Substitutions in a nanobody designed against a SnoaL-like protein

The target, a SnoaL-like domain-containing protein from Gammaproteobacteria: MQKDTCVAQVLEAARVLVAAFARTDTEAYFAAFSEDASFIFHTWPQPLLSRAAYREVWEGWLRDDGFEVLECQSSNTFVSLQGEDVAIFTHDVATRLRIQGEESLSHERETIVFRREPQQGRWLAVHEHLSPAPAP

The starting nanobody: QVQLQESGGGLVQAGGSLRLSCAASGSGFRFDIMGWYRQAPGKQRELVAHSTSDGSTKYADSVKGRFTISRDNAKNTVYLQMNSLKPEDTAVYYCNAFKWGPPHTALDYWGQGTQVTVSS

Backbone model:
Amino acid sequence: MQKDTCVAQVLEAARVLVAAFARTDTEAYFAAFSEDASFIFHTWPQPLLSRAAYREVWEGWLRDDGFEVLECQSSNTFVSLQGEDVAIFTHDVATRLRIQGEESLSHERETIVFRREPQQGRWLAVHEHLSPAPAP
Amino acid sequence: QVQLQESGGGLVQAGGSLRLSCAASGSGFRFDIMGWYRQAPGKQRELVAHSTSDGSTKYADSVKGRFTISRDNAKNTVYLQMNSLKPEDTAVYYCNAFKWGPPHTALDYWGQGTQVTVSS
Repeated sequence: MQKDTCVAQVLEAARVLVAAFARTDTEAYFAAFSEDASFIFHTWPQPLLSRAAYREVWEGWLRDDGFEVLECQSSNTFVSLQGEDVAIFTHDVATRLRIQGEESLSHERETIVFRREPQQGRWLAVHEHLSPAPAP
Repeated sequence: QVQLQESGGGLVQAGGSLRLSCAASGSGFRFDIMGWYRQAPGKQRELVAHSTSDGSTKYADSVKGRFTISRDNAKNTVYLQMNSLKPEDTAVYYCNAFKWGPPHTALDYWGQGTQVTVSS
């Protein structure tokens, strides 16, 4: 598979993931991750070591905290291919969301590692790392 | 809108005591971490003490044994008892309140600061 084709596929997978998050679309969002995906969020005290573990806390935020993503803007995207089946995607992200009646706006850097599935050829996120943007 | 209001700062002689208070208003949630930072002129802001909602505490080495943090979760208020004050404790003291939450959340709030001046 040509490198340009792989990069385009990873960028599209990232776009779909970000769009699903921006809509607070639980089913579409979690469909973007592998079952064994892991997550490191500076806003959460523990790593989340499976898709199911992350989905459990996500549904808790929806149920108990009025969580809703209002906007999510991706910029400065970059893809680094690691062979034919793994890609590192990075971007800057600006997110507006509501939780417990408060709106917030954040600016962060995010790394998403994608892996291509052997049977379906689809790129799924297997790891997400979120960090604050550097101080100005 | 969440607001943090500090009080209790002022001028005190070395060896004296002050009690700082910080009340959080404008939110319906209890913060996971509330605490105090300080900044002296020309220095970086540094942690003084913080307290988690389960009662765990952490102190900067320079204040251990002299300062005591406490919080009243029902009032969303954190206190800093400062005993045996030294001139080196002179700084603006800032209240901080933080809540764990979803990715991309910014629930990290700061007060305006209160001046503490310790004269020799």

The site centres on a largely hydrophobic pocket that includes target F21, F41, W61, F67 and L130, bordered by target loops around T43 and Q100. The binder's CDR3 loop reaches in with P102, P103 and H104, while its CDR1 loop and N terminus lie beside target Q100 and E102. Numbering is sequential along each chain and follows no antibody scheme.

All structures and outcomes here are computed predictions, not laboratory measurements. Each mutant is made from the best design so far, the current lead, and compared with it.

1. Binder substitutions G28A and P102A come together. G28 only grazes target Q100, whereas P102 rests against target W61, F67 and I99 and hydrogen-bonds through its backbone to target T43. The mutant ranks far lower, and neither change is kept. No reliable pose emerges. Losing proline's rigid, nonpolar ring is a plausible cause, but the two effects cannot be separated.

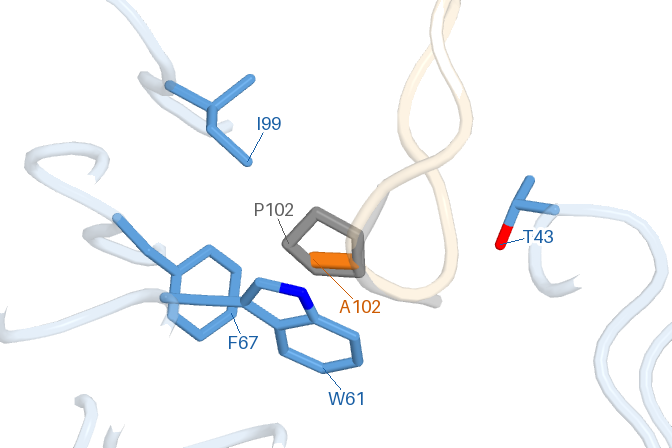
Binder P102A, with the old side chain gray, the new one orange, and target T43, W61, F67 and I99 blue. These views use one predicted model apiece and draw its polar contacts as dashes; the text follows the consensus of the predictions, so the two can differ.

2. H104G removes a binder side chain that touches target F21, V93, T95 and L130 and hydrogen-bonds to target E108. The mutant comes out ahead in the prediction and becomes the current lead. Glycine keeps a backbone hydrogen bond to target S106 and also bonds to E108 through its backbone, while binder P103 trades target Y54 for F21. The histidine may have crowded the pocket, so that the loop settles better without it.

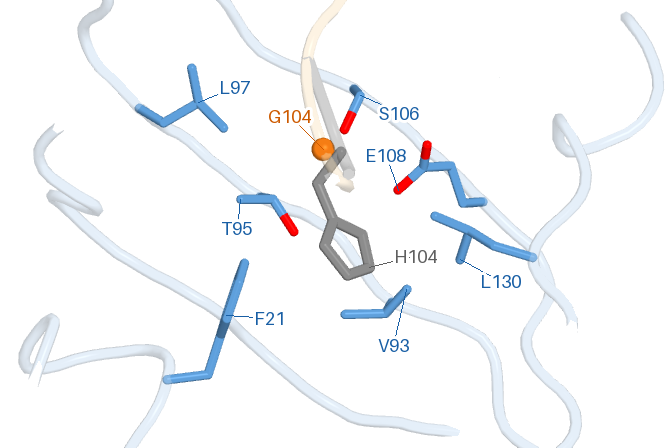
Binder H104G among target F21, T95, S106, E108 and L130.

3. P102L puts leucine in place of the binder proline lying against target W61, F67 and I99. This is predicted to diminish binding sharply, so proline stays. The nanobody cannot be placed with confidence. Since leucine is also hydrophobic, the position probably depends on proline's compact shape or its restraint of the backbone.

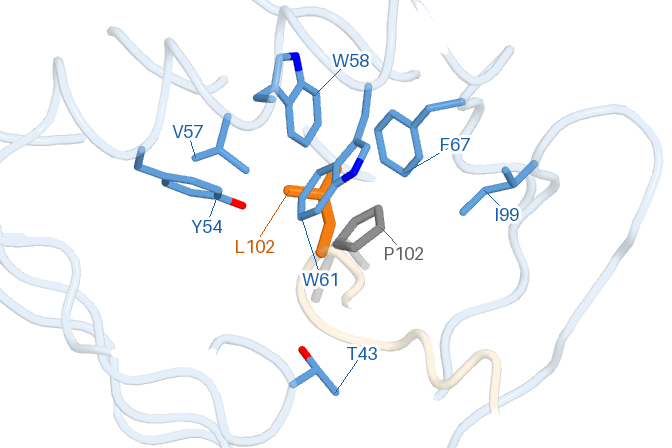
Binder P102L with target T43, W61, F67 and I99.

4. W100N replaces the binder tryptophan that lies along target T43, W44 and P45. By the score the mutant is far inferior, and it is dropped. Its pose is too uncertain to give new contacts. A small polar amide probably cannot cover this target loop as the broad indole ring does.

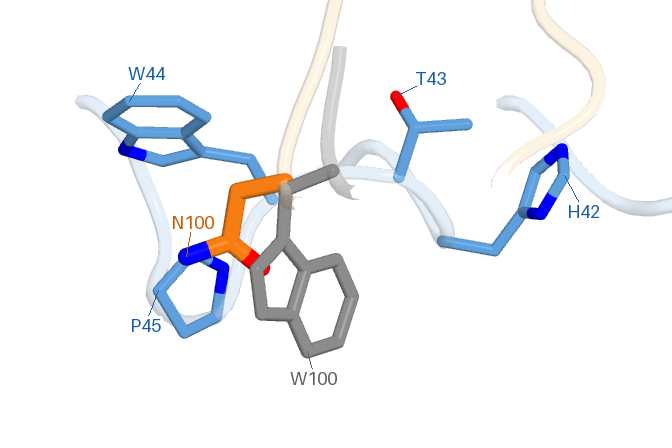
Binder W100N beside target H42, T43, W44 and P45.

5. G28I adds a branched side chain in the binder's CDR1, where glycine has no consistent contact with the target. The mutant ranks higher and takes over as the current lead. I28 leans on target E102, and neighbouring binder S27 gains hydrogen bonds to E102 and the backbone of target Q100, although binder F29 loses its contact with Q100. Isoleucine may both add contact surface and steady a flexible loop.

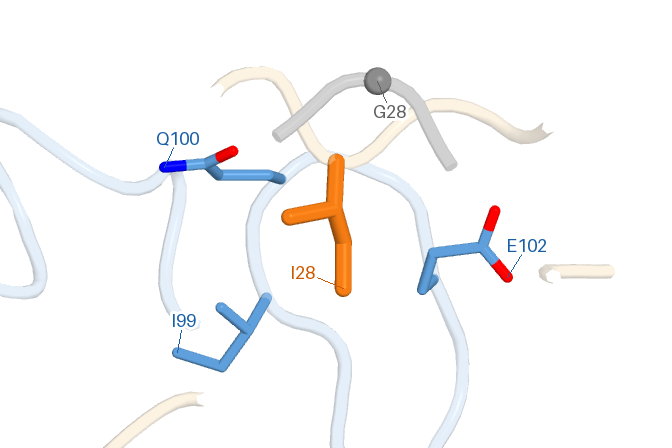
Binder G28I near target I99, Q100 and E102.

6. K99L and A106P alter both flanks of the binder's CDR3 tip. K99 touches target I99, and the backbone of A106 hydrogen-bonds to target S104. The pair is predicted to boost binding, and both are carried forward. L99 only brushes target I99 and Q100, while P106 sits against target S104. Binder Q1 gains a backbone hydrogen bond to target E102, and binder F29 regains target Q100. Binder S27 exchanges hydrogen bonds to target Q100 and E102 for one to the backbone of target G101, and binder L107 leaves target I99. Proline may stiffen the loop and leucine may suit its nonpolar neighbour, but this mutant cannot apportion the credit.

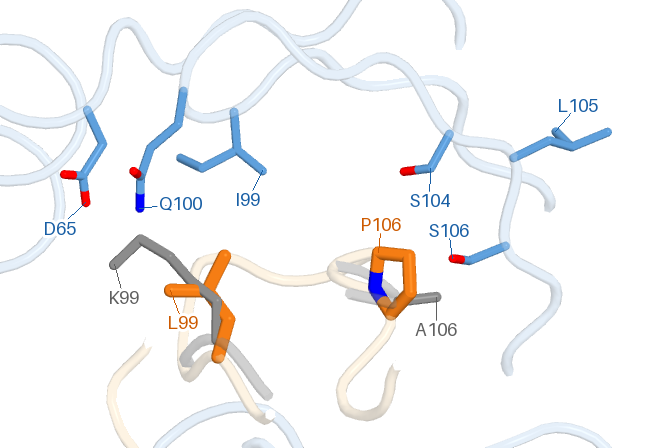
Binder K99L and A106P with target D65, I99, Q100 and S104.

7. G104D is combined with P106L. Binder G104 bonds through its backbone to target S106 and E108, and binder P106 touches target S104. The mutant falls far behind in the prediction and is set aside. D104 hydrogen-bonds to target T95 and reaches target L130, but brings its negative charge close to target E108. L106 finds no stable partner. Charge repulsion, renewed crowding and loss of the proline could each contribute.

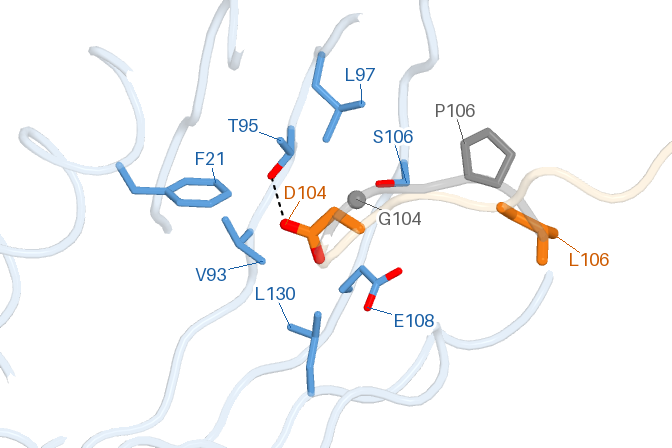
Binder G104D and P106L with target T95, L97, S106, E108 and L130.

8. G101D places a carboxylate on the binder residue whose backbone hydrogen-bonds to target T43. It ranks far lower, leaving the current lead unchanged. No dependable pose is found. The close approach of the two backbones may leave little room for a side chain, or require a conformation that glycine adopts most easily.

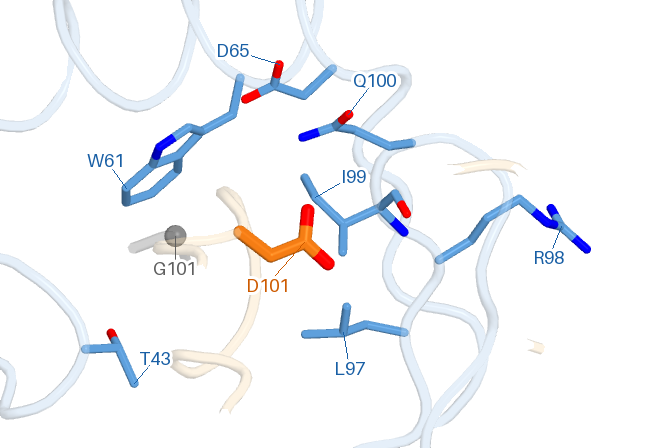
Binder G101D laid onto the earlier design's pose, with target T43, W61, D65 and I99.

9. R30E reverses a charge in CDR1. In the current lead, binder R30 forms a salt bridge with target D65 and a backbone hydrogen bond to target Q100. The mutant is inferior by the score, so arginine remains. E30 preserves the backbone bond but cannot pair with another acid, and the missing salt bridge is the likely cost.

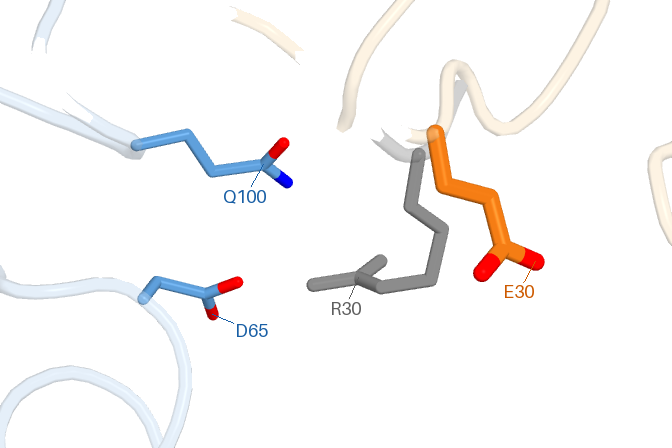
Binder R30E with target D65 and Q100.

10. L99K restores the original lysine where binder leucine lightly touches target I99 and Q100. Predicted binding is greatly diminished, and leucine is retained. K99 merely skims target D65, binder S27 loses its bond to target G101, and binder I28 loses contact with target Q100. This reversal shows that leucine matters in the current lead. Its sparse contacts do not explain so large an effect, which may arise indirectly through the positioning of the loops.

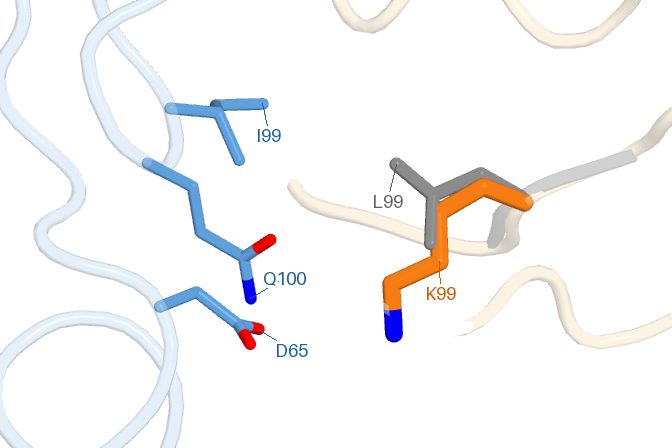
Binder L99K near target D65, I99 and Q100.

11. L107Y swaps an aromatic ring for the binder leucine that now lies against target H42 and T43. The mutant comes out behind in the prediction and is not kept. Tyrosine instead contacts target I99 and S104, hydrogen-bonding to the latter, and binder S27 gains a bond to target E102. These additions apparently do not repay the loss of leucine's fit against the target's T43 loop.

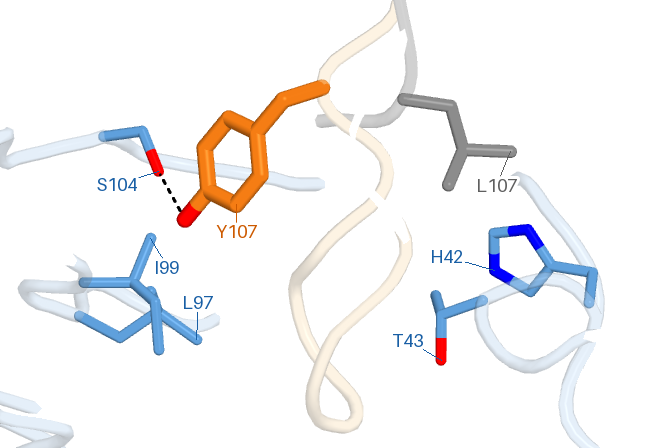
Binder L107Y with target H42, T43, I99 and S104.

12. G101L introduces a nonpolar side chain where the binder's backbone pairs with target T43. The result is far inferior by the score, and glycine stays. L101 holds the bonds to T43 and adds contact with target I99, but binder Q1 and V2 lose their hydrogen bonds to target E102, as does binder S27 to target G101. Since aspartate also fares poorly, the difficulty probably lies in accommodating a side chain here at all.

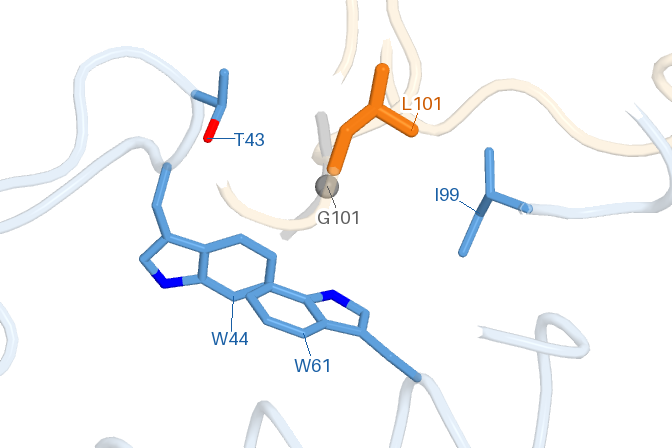
Binder G101L among target T43, W44, W61 and I99.

13. R30Y exchanges the binder arginine paired with target D65 for a neutral aromatic residue. This mutant ranks far below the current lead and is discarded. Y30 keeps the backbone bond to target Q100 and lies against that residue, but the salt bridge is gone. Both replacements at this position point to the value of the charge pair, though the contacts do not explain why tyrosine costs more than glutamate.

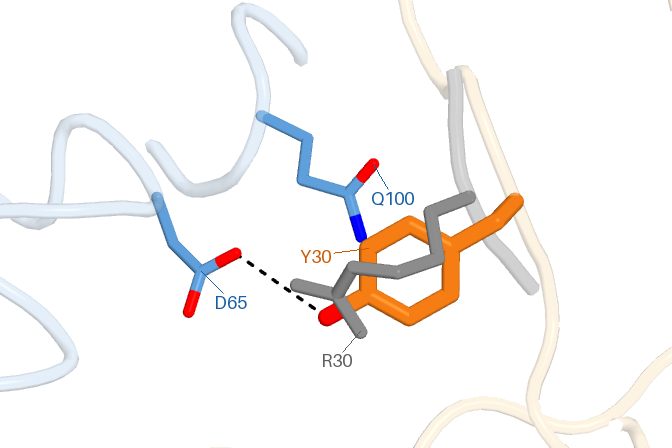
Binder R30Y with target D65 and Q100.

14. P102T puts a small, hydroxyl-bearing residue where binder proline meets target W61, F67 and I99. The prediction puts it far behind, so the current lead stands. The nanobody takes a different pose, in which threonine adds a hydrogen bond to target T43 and touches W61 but no longer F67 or I99. As with leucine, the likely loss is the ring that both shapes the loop and fits the pocket.

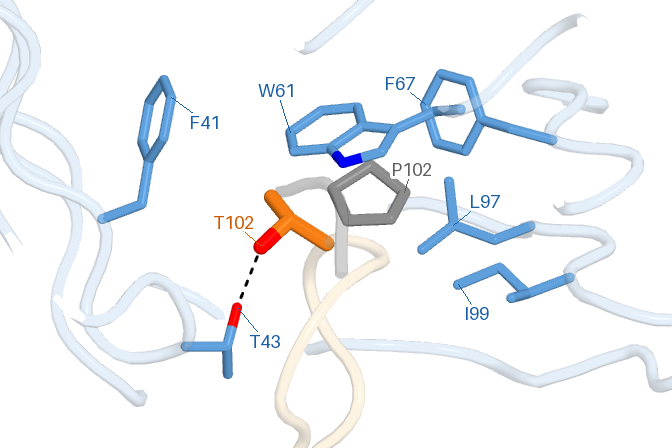
Binder P102T with target T43, W61, F67 and I99.

15. P103I changes the adjacent binder proline, which nestles among target F21, F41, W61 and L130. The substitution is expected to diminish binding greatly and is not adopted. With no trustworthy pose, the cause can only be inferred: isoleucine is nonpolar, but its branched bulk may fit poorly, and it cannot constrain the turn as proline does.

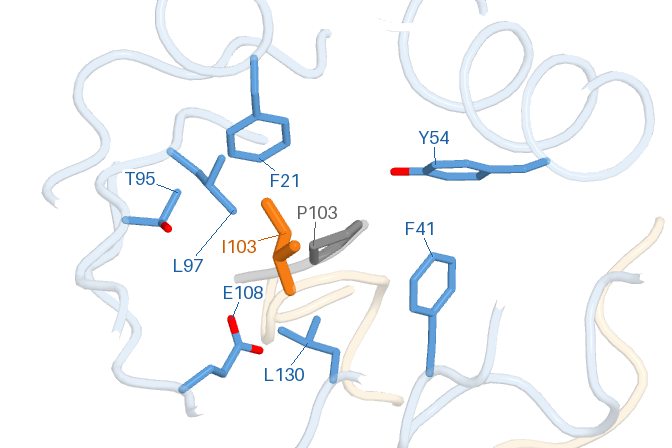
Binder P103I among target F21, F41, Y54 and L130.

16. S27L replaces a binder serine that touches target G101 and E102 and hydrogen-bonds to the backbone of that glycine. The mutant ranks about level with the current lead, which is retained. Leucine touches the same residues, giving up the bond to target G101 while its backbone bonds to target E102. The exchange seems roughly even, suggesting some tolerance here.

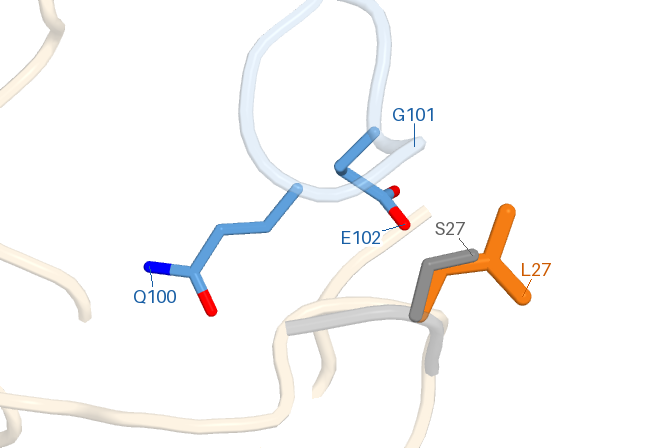
Binder S27L beside target Q100, G101 and E102.

The best design overall carries G28I, K99L, H104G and A106P. It ranks far higher than the starting nanobody, and its interface is predicted with confidence.

Its sequence: QVQLQESGGGLVQAGGSLRLSCAASGSIFRFDIMGWYRQAPGKQRELVAHSTSDGSTKYADSVKGRFTISRDNAKNTVYLQMNSLKPEDTAVYYCNAFLWGPPGTPLDYWGQGTQVTVSS

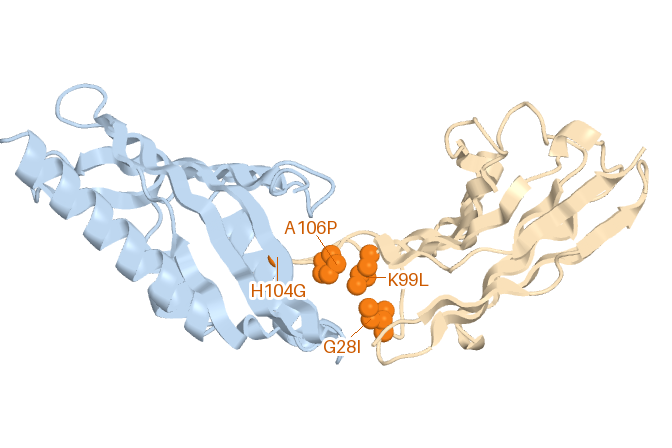
The final complex, with the target pale blue, the binder pale orange, and side chains that differ from the start as orange spheres.

For this target, the predictions favor a compact, precisely shaped CDR3 tip. Binder P102 and P103 supply rigid rings for the aromatic pocket, and W100 lays a broad face along target T43 to P45. Glycines at binder positions 101 and 104 let the backbone hydrogen-bond to target T43, S106 and E108. On the flanks, leucine is preferred to lysine at binder position 99 and to tyrosine at 107. Binder P106 fits this arrangement, although its own contribution is never isolated.

Outside the pocket, the predictions favor CDR1 lying along target Q100 to E102, with a branched nonpolar residue such as isoleucine at binder position 28 and arginine at 30 to pair with target D65. Binder position 27 accepts serine or leucine. The predictions argue against replacing either tip proline, making binder W100 small and polar, adding a side chain at binder G101, or removing the positive charge of binder R30. Less certainly, they also disfavor placing an acid next to target E108.